# Varying a minibinder against an acyl-CoA thioesterase

The target was an acyl-CoA thioesterase from Actinomycetota, possibly a single domain of it.

Target sequence: MGGVCSQPAVPQADGWFSWQLRVGFAETDAQRIVHHAEYLVYMEEARCELVRALGVPYKLLEERGVNLVVTRADLIYKAPAVYDDLLRVRTRVGCVRSREVVFEYRIEHADSGRLLVEGVTQHVFVDRDLKAIRAPEWAVSALVHINSD

Starting binder: RERGATRAEALALFDRFRAEIREEIDELRRETGDPEEVEEFAERQAEADEGLEESFLRAQETRGASLEELEEYYRSMLRVRRAALRAFREALR

Predicted starting complex, target first:
């Protein structure tokens, strides 16, 4: 499976949602840096808050019989974070298709602006039986920017 | 780095967010030829805001976020919600 989304549906330059967190001690490993798997958790938390801010929180989707299931996650680790760093997780919708949505992430050190991690996750819309479904129109509308076709 | 924001400061910021969005939804109500669609949209926004408020307060209470950090979060929420509102307005045409 090649690229994330073949369509030029990338949001406009200032479409990033910013969410911040402070690194806890338990999240670091023996090298005293954040364990690489923790960035997936940070990305998930930021994604949840992005969709709340968009007005389509996961709880609303679930109440309507819809869930998102992660099918792929790609991360590029540029620089480490350590205990007590303030991180800015920038998240946006990359593209939306009939059954899929892609999210993009940039995790930065909040004080310096240094890029720490780049990420992309791919998700499929599923019903309560975990069968792939077409994304509801109201959910797609909230996720797609105004410069759509 | 400054002290963590108070709960009152966090609530005041979220109340501003809610008030700004309410004004935009009220404008949609006045302009629309499809009031049922606008009310469904407003209901979804209100439901989303319950969880969003909890997350916003968790940043203050559990993570000790400063007022500056919460203001950035507020601006980010507002920017994204306004994009969703714009998309919804376009879809109503």
């Amino acid at each position: 499976m090649g690229g994330v989304c073949s369509q030029p549906a990338v949001p406009q330059a200032d479409g990033w949602f910013s969410w911040q967190l402070r690194v806890g001690f338990a999240e670091t490993d023996a090298q005293r840096i954040v364990h690489h798997a923790e960035y997936l958790v940070y990305m998930e938390e930021a994604r949840c808050e992005l969709v709340r801010a968009l007005g389509v929180p996961y709880k609303l989707l679930e109440e309507r019989g819809v869930n998102l299931v992660v099918t792929r996650a790609d991360l590029i680790y540029k620089a480490p974070a350590v205990y007590d760093d303030l991180l800015r997780v920038r998240t946006r919708v990359g593209c939306v298709r009939s059954r899929e949505v892609v999210f993009e992430y940039r995790i930065e050190h909040a004080d310096s602006g240094r890029l720490l991690v780049e990420g992309v996750t791919q998700h499929v819309f599923v019903d309560r039986d975990l069968k792939a479904i077409r994304a509801p129109e109201w959910a797609v509308s909230a996720l797609v920017h105004i410069n759509s076709d | 780095r400054e002290r963590g924001a108070t709960r009152a400061e966090a609530l005041a910021l979220f109340d501003r967010f809610r008030a700004e969005i309410r004004e935009e939804i009220d404008e949609l109500r006045r302009e629309t030829g499809d009031p049922e669609e606008v009310e469904e949209f407003a209901e979804r926004q209100a439901e989303a805001d319950e969880g969003l408020e909890e997350s916003f307060l968790r940043a203050q209470e559990t993570r000790g976020a400063s007022l500056e950090e919460l203001e950035e979060y507020y601006r980010s929420m507002l920017r994204v919600r306004r994009a969703a509102l714009r998309a919804f307005r376009e879809a109503l045409r």

All structures and binding outcomes here were predicted by computation, and none was measured.

## Variant 1: R63Y

The binder with R63Y was predicted to be a far weaker hit than the incumbent, the starting design. Arg63, in the binder's third helix, had rested against the target's Trp19 and formed a salt bridge with its Glu45. Tyrosine gave up that charge for a rigid ring, which may have fitted poorly in this arrangement. The variant could not be placed reliably on the target, and the change was dropped.

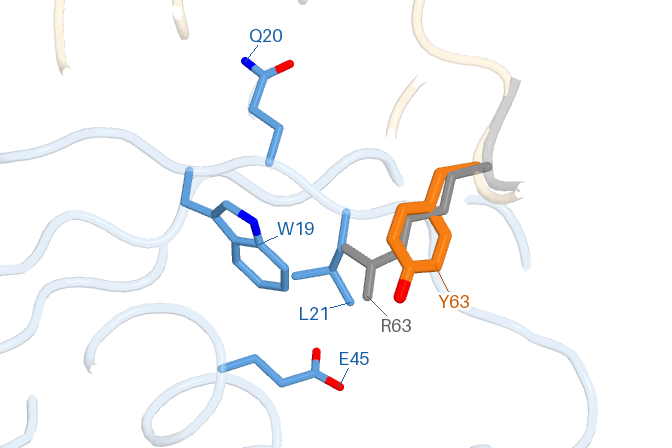
R63Y laid onto the earlier design's pose near target Trp19, Gln20, Leu21 and Glu45, with the old side chain gray, the new one orange and target residues blue. In every panel, a dashed line is a polar contact in that particular model; the text goes by what most predictions agree on, which may be fewer bonds.

## Variant 2: R44A

For the R44A variant, predicted binding strength shrank sharply. Arg44, in the binder's second helix, had lain against the target's Leu60 and Trp138, close to the like charge of its Arg64. Alanine removed the possible repulsion but also most of the side chain, and no dependable complex emerged. The arginine's long reach probably contributed more than its charge cost, and it stayed.

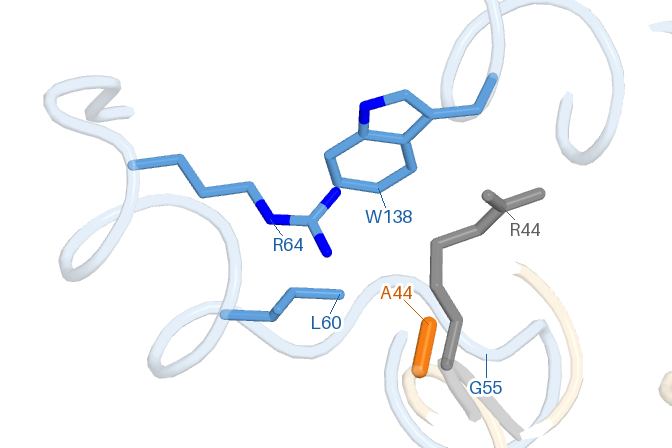
R44A beside target Gly55, Leu60, Arg64 and Trp138.

## Variant 3: L52Y

The model output for L52Y was severely impaired binding. Leu52, in the binder's third helix, had sat against Arg52 and Ala53 of a target helix. With tyrosine there, the docking became uncertain. A bulky ring may have lacked room so near the helix surface, and the incumbent kept its leucine.

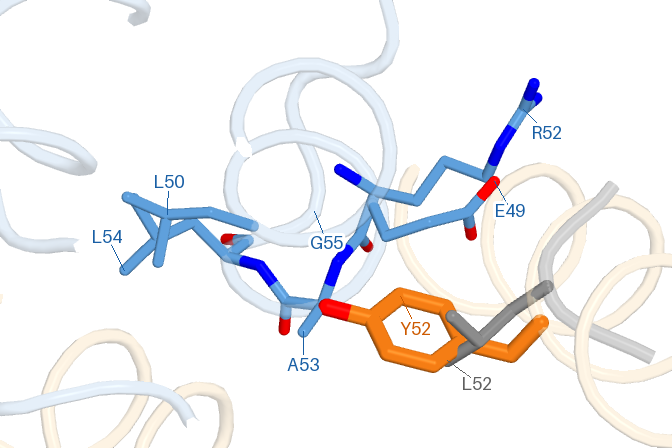
L52Y laid onto the earlier design's pose, with target Glu49, Arg52, Ala53 and their neighbors.

## Variant 4: L52I/A83V/R86K

The binder with L52I/A83V/R86K was a much weaker predicted hit than the incumbent. Isoleucine kept the size of the binder's Leu52 but branched nearer the backbone. In the binder's fourth helix, Ala83 had made no lasting target contact, and Arg86 had only grazed the target's Ile146.

The variant had no trustworthy placement and was discarded. Isoleucine and valine both suit helices less well than the residues they replaced, but no single change could be blamed.

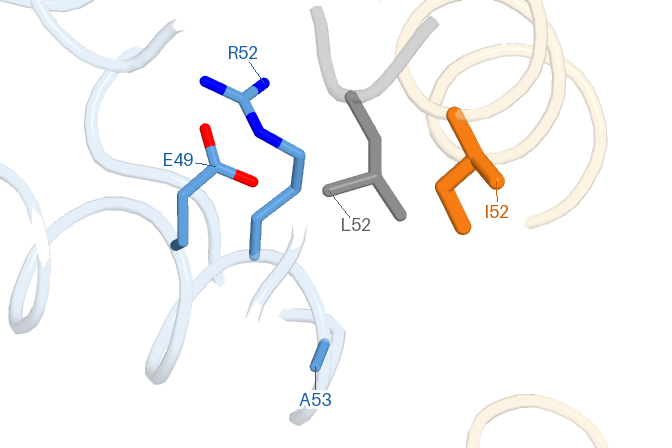
L52I near target Glu49, Arg52 and Ala53.

## Variant 5: S55T

For the S55T variant, computed binding strength fell steeply. Ser55, in the binder's third helix, had hydrogen-bonded to the target's Glu49. Threonine retained the hydroxyl and added a methyl group, yet the model could not settle on a binding mode. The extra branch may have crowded the site or strained the helix, and serine was retained.

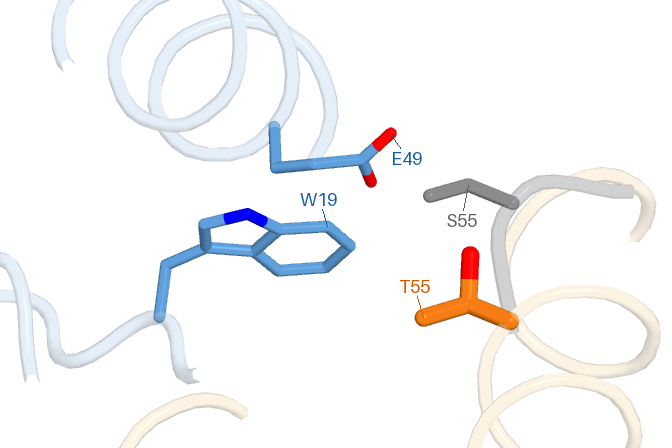
S55T with target Trp19 and Glu49.

## Variant 6: E72D/S76E/A91S

The model output for E72D/S76E/A91S was essentially unaltered binding. All three changes lay in the binder's fourth helix. The shorter Asp72 lost the glutamate's hydrogen bond to target Gln20 and its salt bridge with target Arg88. Glu76 still touched the target's Phe17 and Ser18 but lacked the serine's hydrogen bond to the Ser18 backbone. Ser91 gave up a faint contact with target Ser141.

Elsewhere, the binder's Glu47 gained contact with target Leu60 and a salt bridge with target Arg64, while its Met77 reached target Phe17. The binder's Leu52 and Val80 lost some packing, and its Ser55 let go of target Glu49. Gains and losses may have cancelled, and the incumbent stood.

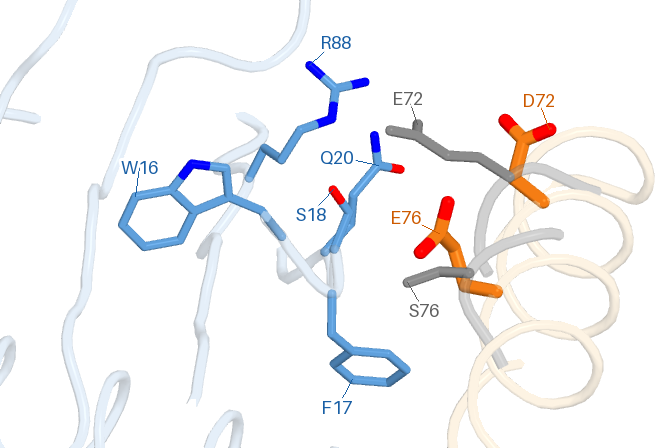
S76E and E72D among target Trp16, Phe17, Ser18, Gln20 and Arg88.

## Variant 7: Q45F/A46G/S55N

The binder with Q45F/A46G/S55N was predicted to be a far poorer hit than the incumbent. In the binder's second helix, Gln45 had brushed the target's Leu54 and Gly55, while Ala46 had no persistent target contact. The third change replaced the serine bonded to target Glu49.

No credible complex formed, and the set was dropped. A bulky phenylalanine, a helix-loosening glycine and a larger side chain at binder position 55 were all plausible causes that could not be separated.

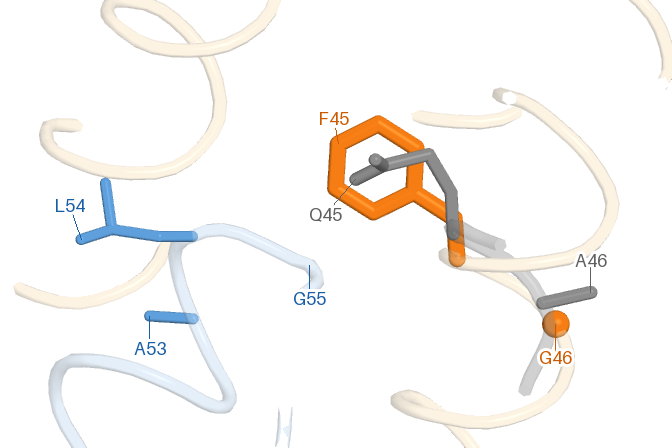
Q45F and A46G near target Ala53, Leu54 and Gly55.

## Variant 8: L52F

For the L52F variant, expected binding strength dropped heavily. Phenylalanine replaced the binder leucine that lay against target Arg52 and Ala53, and the docking again became unreliable. Since this ring has no hydroxyl, the earlier tyrosine result was probably a matter of size or shape more than polarity. Leucine remained.

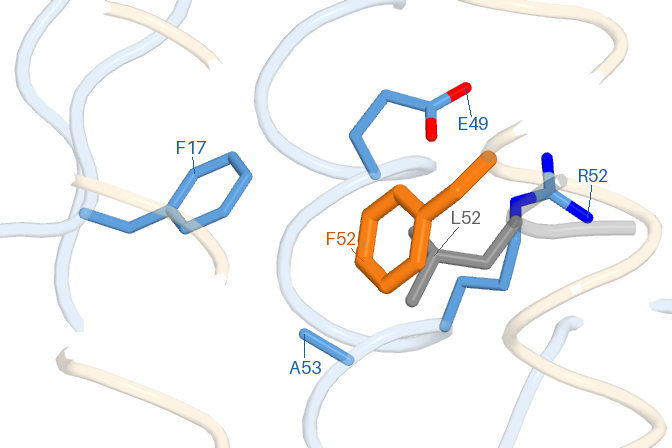
L52F with target Phe17, Glu49, Arg52 and Ala53.

## Variant 9: Q45M

The model output for Q45M was improved binding. Where the binder's Gln45 had only skimmed target Leu54 and Gly55, methionine settled against Gly55, in a target loop. Glycine leaves its backbone exposed, and a flexible, nonpolar side chain can plausibly cover such a spot without the cost of stripping water from an amide. This variant became the incumbent.

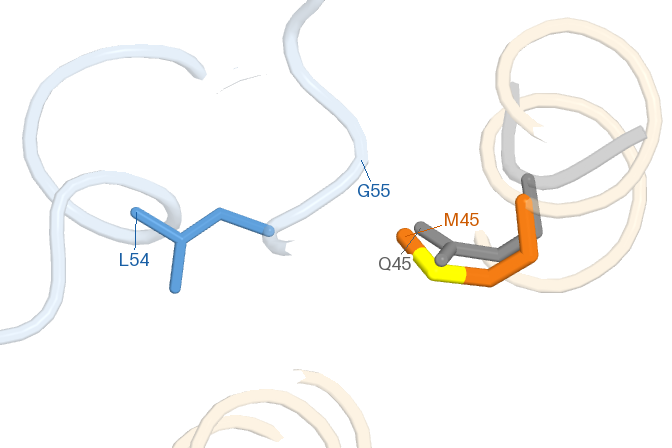
Q45M beside target Leu54 and Gly55.

## Variant 10: A91E

The binder with A91E was a far weaker predicted hit than the incumbent, which now carried Q45M. Ala91, near the end of the binder's fourth helix, had no regular contact with the target, whereas glutamate hydrogen-bonded to target Ser141. That added bond did not explain the large loss, and the change was not kept.

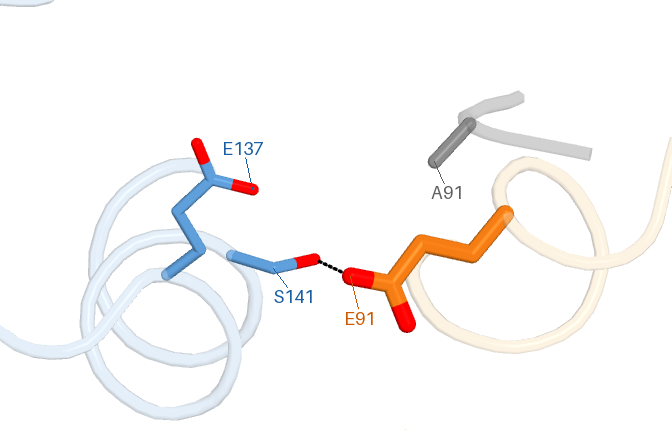
A91E near target Glu137 and Ser141.

## Variant 11: Y73N

For the Y73N variant, predicted binding strength grew. Tyr73, in the binder's fourth helix, had leaned on the target's Phe17 and Trp19 and hydrogen-bonded to its Glu49. Asparagine instead lay against target Trp19 and Gln20 and bonded to the Gln20 backbone. A short amide is well suited to the exposed backbone groups of a strand.

The whole binder also shifted. Its Arg63 gained a hydrogen bond to the backbone of target Arg22 and a salt bridge with target Glu27, and its Met77 met target Phe17. In exchange, binder Leu52 left target Ala53, and binder Glu72 lost its links to target Gln20 and Arg88. Removing the large ring may have allowed a better overall seating. The incumbent now carried Q45M/Y73N.

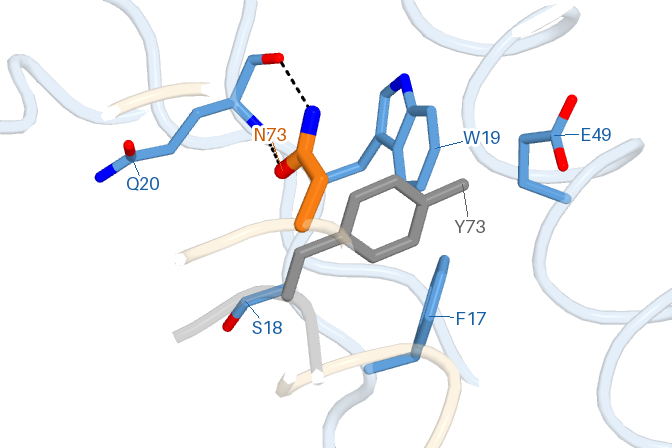
Y73N among target Phe17, Ser18, Trp19, Gln20 and Glu49.

## Variant 12: A84R

The model output for A84R was greatly impaired binding. Ala84, in the binder's fourth helix, had been in light contact with target Leu54. Arginine put a long, charged side chain by that nonpolar residue, and the complex could no longer be modelled with confidence. Crowding or burial of the charge may have been responsible, and alanine stayed.

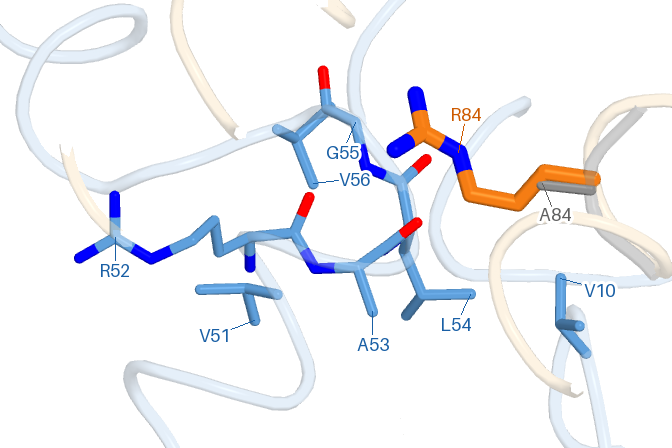
A84R laid onto the earlier design's pose, with target Val10 and the stretch from Val51 to Val56.

## Variant 13: A91E

The binder with A91E, this time on the Q45M/Y73N background, was predicted to be a hit comparable to the incumbent. Glutamate again hydrogen-bonded to target Ser141, where the binder's alanine had made no consistent contact. The same bond had thus accompanied a large loss in one background and no real difference in another, so it seemed to offer little itself. The change was left out.

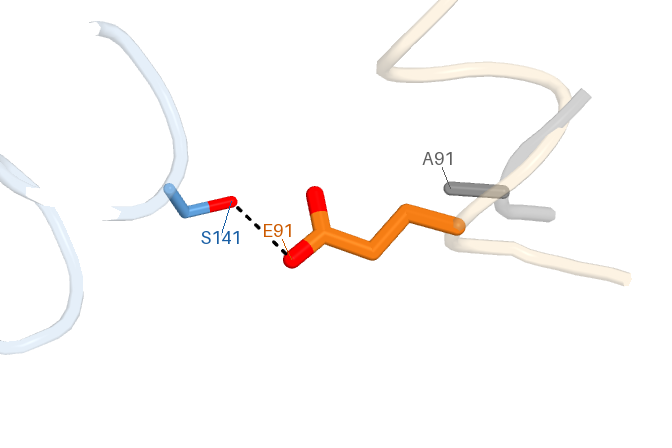
A91E with target Ser141.

## Variant 14: R63Y/A65L/R79A

For the R63Y/A65L/R79A variant, computed binding strength increased. The binder's Arg63 had touched target Leu21, bonded to the Arg22 backbone and formed salt bridges with Glu27 and Glu45. Tyr63 surrendered the salt bridges but lay against target Leu21, Arg22 and Glu45, hydrogen-bonding to Glu45 and, through the backbone, to Arg22. Leu65, in a binder loop, reached target Gln20, which alanine had not engaged. In the fourth helix, Ala79 touched target Gln12, as arginine had.

The binder's Arg58 also gained salt bridges with target Glu45 and Glu49, and its Glu69 made a backbone hydrogen bond with target Gln20. Its Met77 lost contact with target Arg52.

R63Y alone had fared very badly in the starting design. The shifted pose may have made room for the ring, or Arg58 may have taken over the pairing with Glu45. No change could be credited individually, and all three passed into the new incumbent.

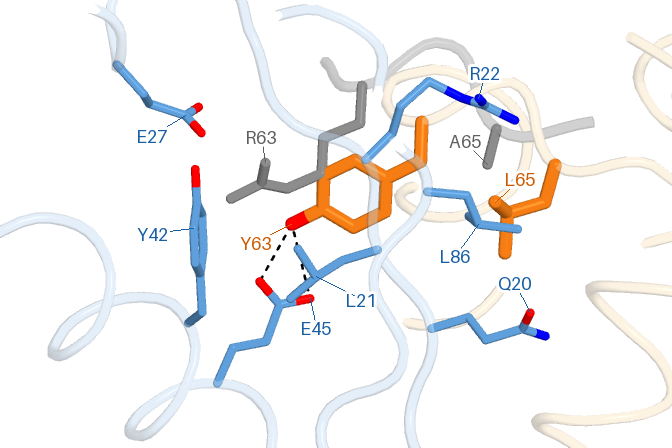
R63Y and A65L with target Gln20, Leu21, Arg22, Glu27, Tyr42, Glu45 and Leu86.

## Variant 15: A48D/L52A/G64A

The model output for A48D/L52A/G64A was impaired binding. Ala48, in the binder's second helix, had nestled against target Arg52, Gly55 and Pro57, with a backbone hydrogen bond to Arg52. Aspartate formed a salt bridge with Arg52 and touched Pro57 and Lys59, but lost the backbone bond and the Gly55 contact. Binder Ala52 scarcely reached target Arg52, where leucine had made firm contact. Binder position 64, in a loop, just brushed target Arg22 both before and after.

The binder's Glu47 gained contact with target Pro57. However, its Glu50 lost a backbone bond to target Arg52 and a salt bridge with target Lys59, and its Arg58 parted from target Glu49. The gains apparently did not offset these losses, though the individual changes were not isolated. The incumbent was kept.

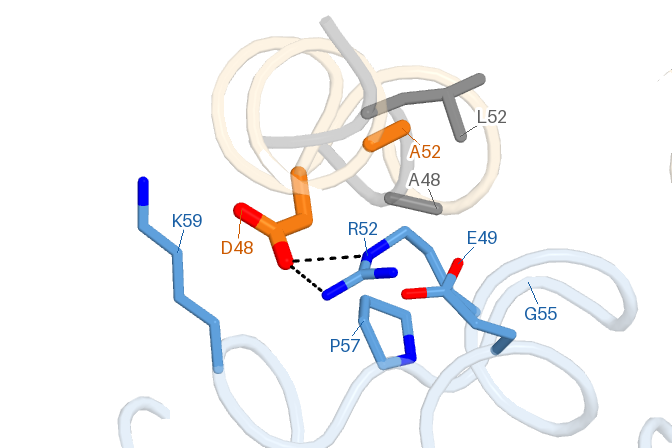
A48D and L52A near target Glu49, Arg52, Gly55, Pro57 and Lys59.

## The final design

The best design was variant 14, carrying Q45M/R63Y/A65L/Y73N/R79A. It was predicted to bind far better than the starting binder, with a confidently modelled interface.

Final binder: RERGATRAEALALFDRFRAEIREEIDELRRETGDPEEVEEFAERMAEADEGLEESFLRAQETYGLSLEELEENYRSMLAVRRAALRAFREALR

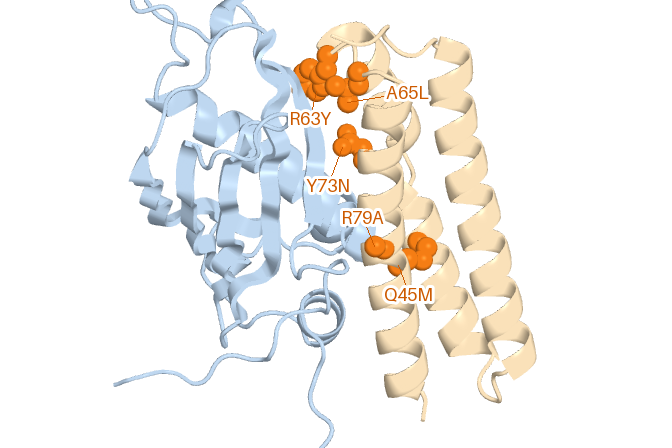
The whole final complex, with the target pale blue, the binder pale orange and the side chains that differ from the start as orange spheres.

## What the predictions favored for this target

Along the target strand from Phe17 to Arg22, the predictions favored hydrogen bonds involving the backbone, supplied by the binder's Tyr63, Glu69, Asn73 and Ser76. A short amide at binder position 73 did better than tyrosine. Tyr63 and Leu65 added surface contact, although they were favored only together with Ala79, and after the pose had shifted.

Around the target's Arg52 to Leu60, the predictions favored close, mostly nonpolar packing. This came from the binder's flexible Met45, small Ala48 and Ala84, medium-sized Leu52 and Val80, and the long side chain of Arg44.

The favored design also matched the target's charges. Binder Arg58 paired with target Glu45 and Glu49, with the small Ser55 also bonding to Glu49. Binder Glu40, Glu50, Glu69 and Glu72 met target Arg64, Lys59, Arg22 and Arg88, respectively.

The predictions argued against aromatic rings at binder position 52, threonine at 55, arginine at 84 and alanine at 44, and found no benefit in glutamate at 91. A new hydrogen bond or salt bridge did not ensure better predicted binding, and a change disfavored in one background could be accommodated in another.